# A nanobody against a HigA antidote protein, mutation by mutation

The target was a HigA-family addiction module antidote protein from Azospirillum thermophilum, possibly a single domain of it: MIGPNPPVHPGEILREEFLVPLNLTAYAVARDCHVPRTRIERLSRCEGPVTADTALRLGRYFGTGPEFWMNLQSLYDLAMAAQAATDIGAIAPRAA

The starting binder was a nanobody, numbered here sequentially rather than by an antibody scheme: QVQLQESGGGLVQAGGSLRLSCAASGSISSNAKMGWYRQAPGKLRELVAAIYIQGLIFYADSVKGRFTISRDNAKNTVYLQMNSLKAEDTAVYYCNARDKKGGDNYQYWGQGTQVTVSS

Here is the predicted structure of the unmutated complex.
Amino acid sequence: MIGPNPPVHPGEILREEFLVPLNLTAYAVARDCHVPRTRIERLSRCEGPVTADTALRLGRYFGTGPEFWMNLQSLYDLAMAAQAATDIGAIAPRAA
Amino acid sequence: QVQLQESGGGLVQAGGSLRLSCAASGSISSNAKMGWYRQAPGKLRELVAAIYIQGLIFYADSVKGRFTISRDNAKNTVYLQMNSLKAEDTAVYYCNARDKKGGDNYQYWGQGTQVTVSS
Repeated sequence: MIGPNPPVHPGEILREEFLVPLNLTAYAVARDCHVPRTRIERLSRCEGPVTADTALRLGRYFGTGPEFWMNLQSLYDLAMAAQAATDIGAIAPRAA
Repeated sequence: QVQLQESGGGLVQAGGSLRLSCAASGSISSNAKMGWYRQAPGKLRELVAAIYIQGLIFYADSVKGRFTISRDNAKNTVYLQMNSLKAEDTAVYYCNARDKKGGDNYQYWGQGTQVTVSS
């Protein structure tokens, strides 16, 4: 089983674990991360992936490090791919 | 209805250790995120550590190497082992859980437990 079901987008984590609990707006985060407001707004609405540039900035800003955000994106991508794929179970493990 | 109950706070000398526990009661999924925030008097709340089942563990830079978060899924309990405590760790520590049900996010908060680190 890979990731939550339904899958958790990194933008949901940004909104629900950082913006809401810390009483921050996407606008304030964008301003302080030196990026256009729409970048953080779209991410918080789960519109598009966390890029490496965004991960570096959010990692610095929130003290998480950039890998936190990239790992969230990777888990999301794996969960989405696992839900879409119908033939993964047909692959015999080589060592088996 | 989900309730979170923290325990393990208290007074400790600098360099010492405490272990916080947070037990979740009620209907919470095994996939729910659990974590710890803290707030010192006159300061803004900050995320300290979070853990996901089968997932990523987060630590704030200020606690890396000193704090360890862990989870006992059978007990629906999350722990925060706090070692090498410093005066700046003094705060109320809040357990938090976020559970996604039917597309909606549900946030749950404990009442908080005081941690005081004396010199």

The site included an acidic helical stretch of the target (E12, E16, E17) and hydrophobic residues such as I13, F18, P21, L22, F68 and L72. The binder's CDR3 faced the acids, while CDR2 and the framework covered the hydrophobic surface.

All structures and effects described here were computed, not measured. In each round, mutations were made in the best design so far, called the template, and compared with it.

## Round 1: F58->Y

The binder's F58, in CDR2, lay against target T64 and F68. What F58->Y produced was essentially unaltered predicted binding. Tyrosine kept those contacts, reached target F18 and hydrogen-bonded to the F62 backbone, perhaps only repaying the cost of burying its hydroxyl.

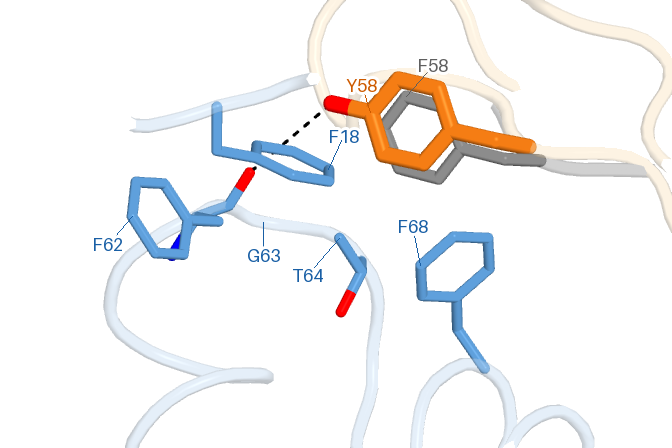
F58->Y beside target F18, F62, T64 and F68, with the old side chain gray, the new one orange and target residues blue. Throughout, dashed lines are the polar contacts of just the one model drawn; some don't hold up in repeat predictions, and the text doesn't count them.

## Round 2: R98->M

In CDR3, R98 formed salt bridges with target E12 and E17 and rested against E16 and E17. The R98->M variant was predicted to bind about as well. Methionine kept only the E16 contact, suggesting that the salt bridges contributed little overall.

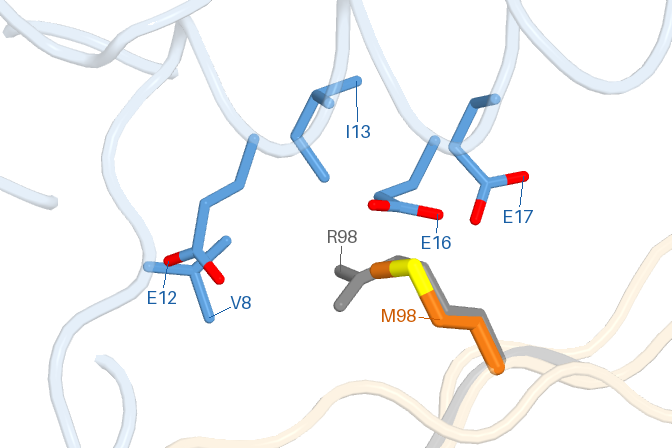
R98->M with target E12, E16 and E17.

## Round 3: Y59->F

CDR2's Y59 only grazed target G63 and T64. For Y59->F, modelled binding was steady. Phenylalanine stayed equally peripheral, so the hydroxyl probably mattered little.

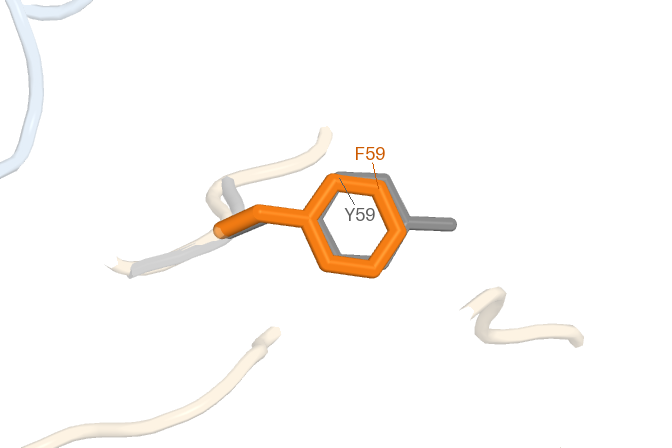
Y59->F, with no target residue near enough to draw.

## Round 4: Y52->N

Y52, also in CDR2, leaned on target I13. With Y52->N, predicted binding stayed about where it was. Asparagine made no lasting contact and the pose shifted: binder K33 lost target E17, while binder R98 gave up E12 and reached P21. The rearrangement may have offset the missing ring.

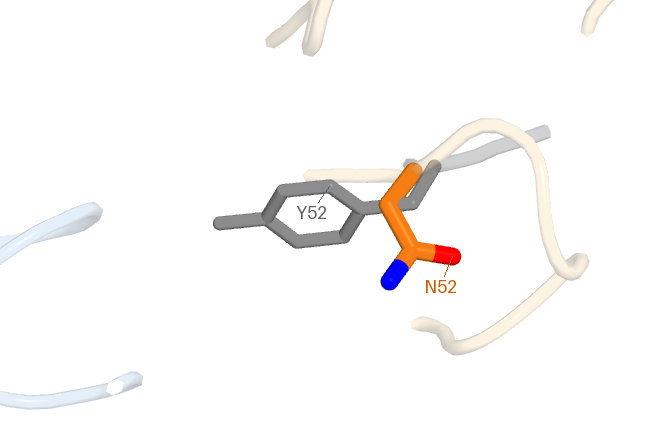
Y52->N, with the old binder overlaid on the new pose and no target residue near enough to draw.

## Round 5: L56->N

CDR2's L56 touched target L72. L56->N left computed binding nearly unchanged. Asparagine merely brushed L72 and L75, but binder Q54 picked up target P4, possibly in compensation.

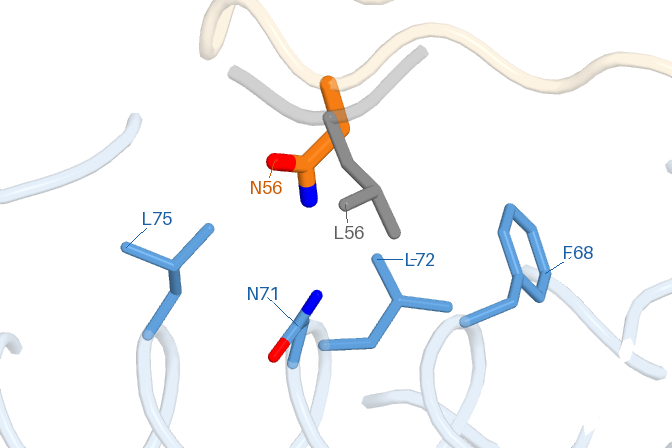
L56->N near target F68, L72 and L75.

## Round 6: N105->I

In CDR3, N105 hydrogen-bonded to target E12 and lay against E16. The predicted effect of N105->I was inconsequential. Isoleucine rested on both glutamates, so packing apparently could replace the hydrogen bond.

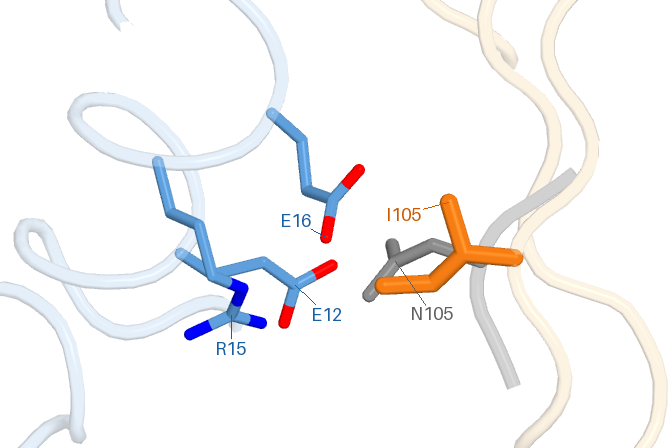
N105->I with target E12, R15 and E16.

## Round 7: Y52->F/L56->I/F58->Y/N105->Y

These binder residues touched, respectively, target I13, L72, T64 with F68, and E12 with E16. For the combination, modelled binding was steady, so the starting design remained the template. F52 added target E17 and F68, I56 spread across F68, N71, L72 and L75, and both tyrosines made hydrogen bonds. Binder Q107 lost its bond to target E16, but the contacts did not clearly explain why the broader packing brought no gain.

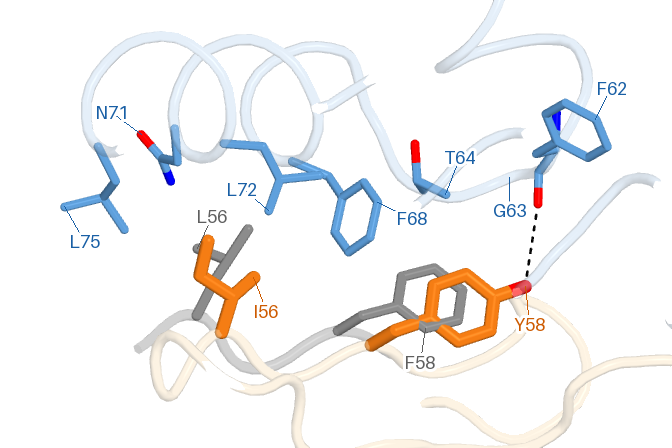
L56->I and F58->Y with target F62, T64, F68, L72 and L75.

## Round 8: I53->F

CDR2's I53 had no consistent contact with the target. With I53->F, predicted binding got better, and the variant became the template. The ring reached target P4, V8 and L75, probably covering a hydrophobic patch that the shorter isoleucine touched only intermittently.

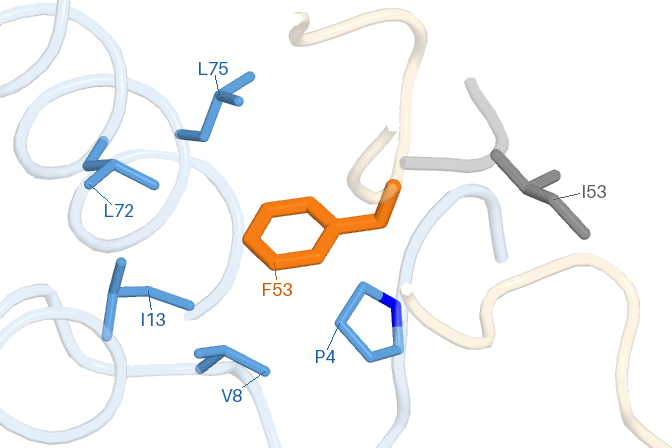
I53->F among target P4, V8, I13, L72 and L75.

## Round 9: R98->H

In the new template, R98 still paired with target E12 and E17 and touched E16. What R98->H produced was tighter predicted binding, and it was carried forward. Histidine lay against E16 and E17 and hydrogen-bonded to E17, while binder K100 gained a bond to the target's P7 backbone. Given methionine's neutral result earlier, a compact polar fit seemed to matter more here than charge.

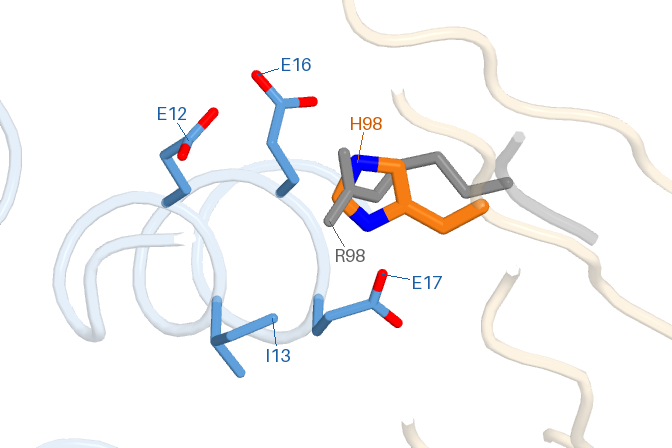
R98->H with target E12, I13, E16 and E17.

## Round 10: Y52->F

Y52 now touched target I13, E17 and F68. The prediction for Y52->F was detrimental, and it was not kept. Phenylalanine held the same partners, but binder Y37 lost a hydrogen bond to target E17, L56 lost target N71, and K100 lost target P6. Any cost of removing the hydroxyl seemed indirect.

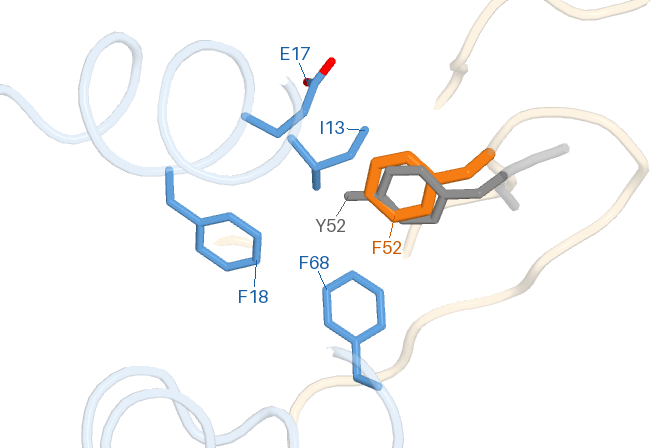
Y52->F with target I13, E17, F18 and F68.

## Round 11: N31->R/L56->Q/F58->I/N96->T

CDR1's N31 bonded to the target's G3 backbone and touched P4. Binder L56 and F58 together covered target T64, F68, N71 and L72, while CDR3's N96 grazed E17. For this set, predicted binding was far lower, and the template stood. No reliable pose emerged. Disturbing both hydrophobic residues may have hurt, but no single mutation could be blamed.

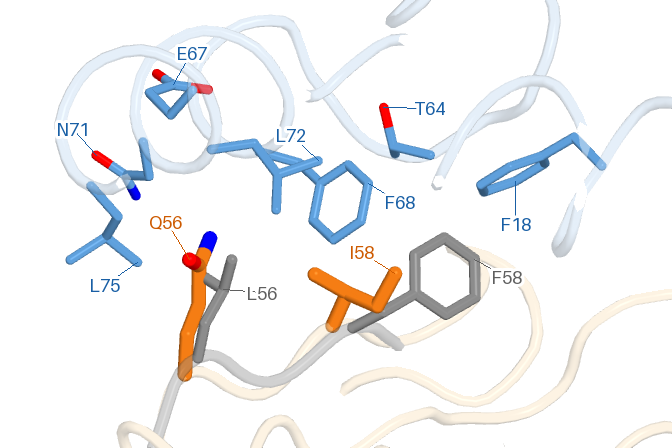
L56->Q and F58->I, overlaid on the template's pose, near target T64, F68, N71 and L72.

## Round 12: F58->S

F58 still rested on target T64 and F68. With F58->S, modelled binding got worse, and the variant was dropped. Serine kept only F68, and the peripheral losses of round 10 recurred. In this template, a new contact between binder F53 and target I13 apparently did not make up for the ring.

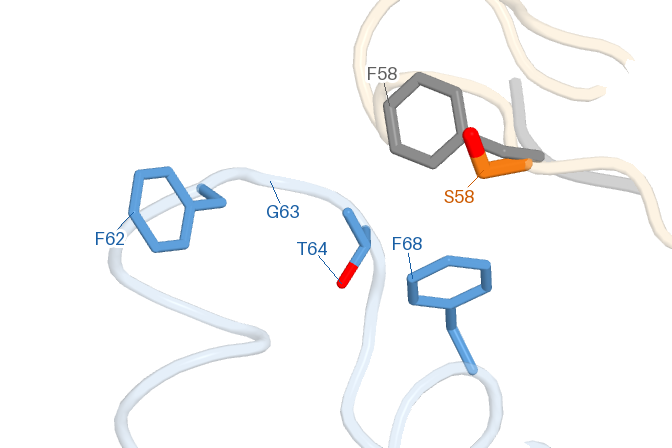
F58->S with target F62, G63, T64 and F68.

## Round 13: Y52->F/F58->S/D99->E/Q107->H

Y52 touched target I13, E17 and F68, and F58 touched T64 and F68. In CDR3, D99 had no stable partner and Q107 bonded to the target's E16 backbone. Together, these mutations produced tighter predicted binding and became the template.

H107 hydrogen-bonded to E16 and packed against E16 and V20, while E99 still had no stable partner. F52 and S58 made the same contacts as when each had been unfavorable alone. The new histidine packing was a plausible contributor, but it was never tested separately, and the CDR2 mutations may have complemented each other.

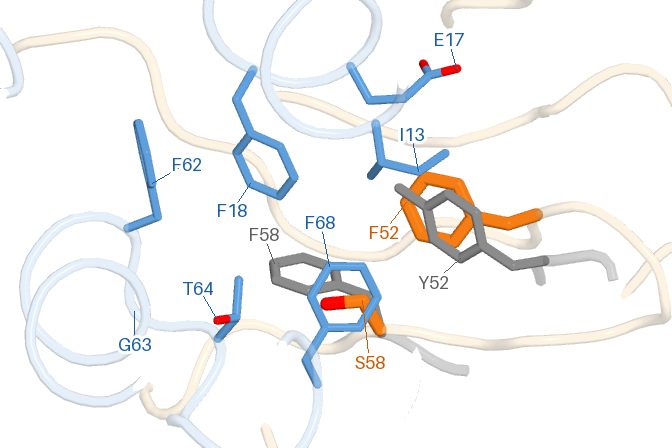
Y52->F and F58->S with target I13, E17, F18, T64 and F68.

## Round 14: K33->W/F52->R/F53->L/N96->E

CDR1's K33 formed a salt bridge with target E17, which N96 grazed. Binder F52 and F53 together covered target P4, V8, I13, E17, F68, L72 and L75. The computed effect was severely detrimental, and the template stayed. The variant had no dependable pose. Losing both rings and the salt bridge while adding an acid near E17 could explain this, though the effects were inseparable.

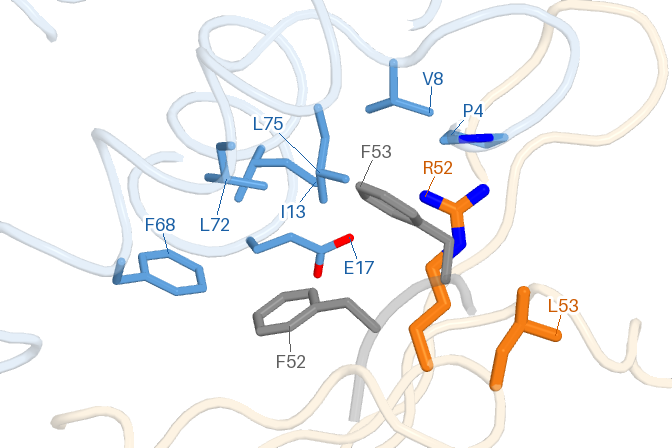
F52->R and F53->L, overlaid on the template's pose, near target P4, V8, I13, F68 and L75.

## Round 15: S58->F

S58 touched only target F68. For S58->F, predicted binding was lower, so serine stayed. The ring regained target T64, but binder F52 lost target I13. Since phenylalanine had beaten serine alongside Y52, the preferred size at 58 seemed to depend on the rest of the binder, perhaps on position 52.

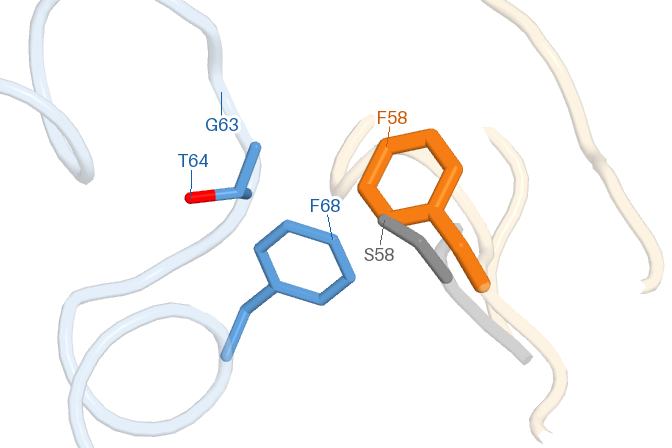
S58->F with target G63, T64 and F68.

## Round 16: F52->I

F52 lay against target I13, E17 and F68. With F52->I, predicted binding got worse, and phenylalanine was retained. Isoleucine kept I13 and F68 but missed E17, and binder K33 lost its salt bridge to that glutamate. In this template, the ring probably helped organize the contacts around E17.

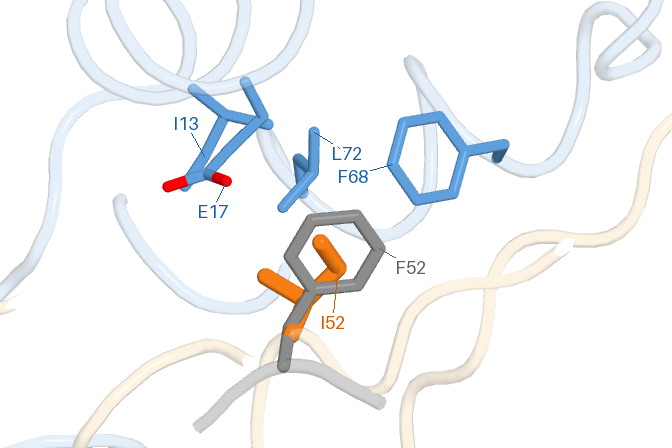
F52->I with target I13, E17, F68 and L72.

## What this target wants from a binder

The best design, from round 13, carried Y52->F/I53->F/F58->S/R98->H/D99->E/Q107->H: QVQLQESGGGLVQAGGSLRLSCAASGSISSNAKMGWYRQAPGKLRELVAAIFFQGLISYADSVKGRFTISRDNAKNTVYLQMNSLKAEDTAVYYCNAHEKKGGDNYHYWGQGTQVTVSS

It was predicted to bind far better than the start, with moderate confidence in the modelled interface.

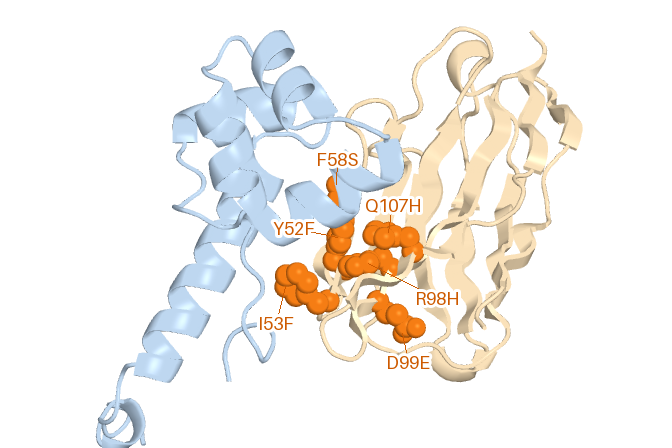
The final complex, with the target pale blue, the binder pale orange and mutated side chains as orange spheres.

On the hydrophobic side, the predictions favored an aromatic ring at binder position 53, over target P4, V8 and L75. In the final setting, they also favored a ring at 52, against target I13 and F68, and a small serine at 58.

On the acidic side, they favored histidine at binder position 98, with H107 beside target E16 as part of a successful combination. Binder K33 and K100 supplied salt bridges to target E17 and E12. Framework residues Y37, R45, L47 and W109 covered target F18, P21 and L22, though they were never varied.

The predictions argued against replacing several core contact residues with very different chemistry at once, and against assuming that extra contacts help or that a mutation behaves alike in every template.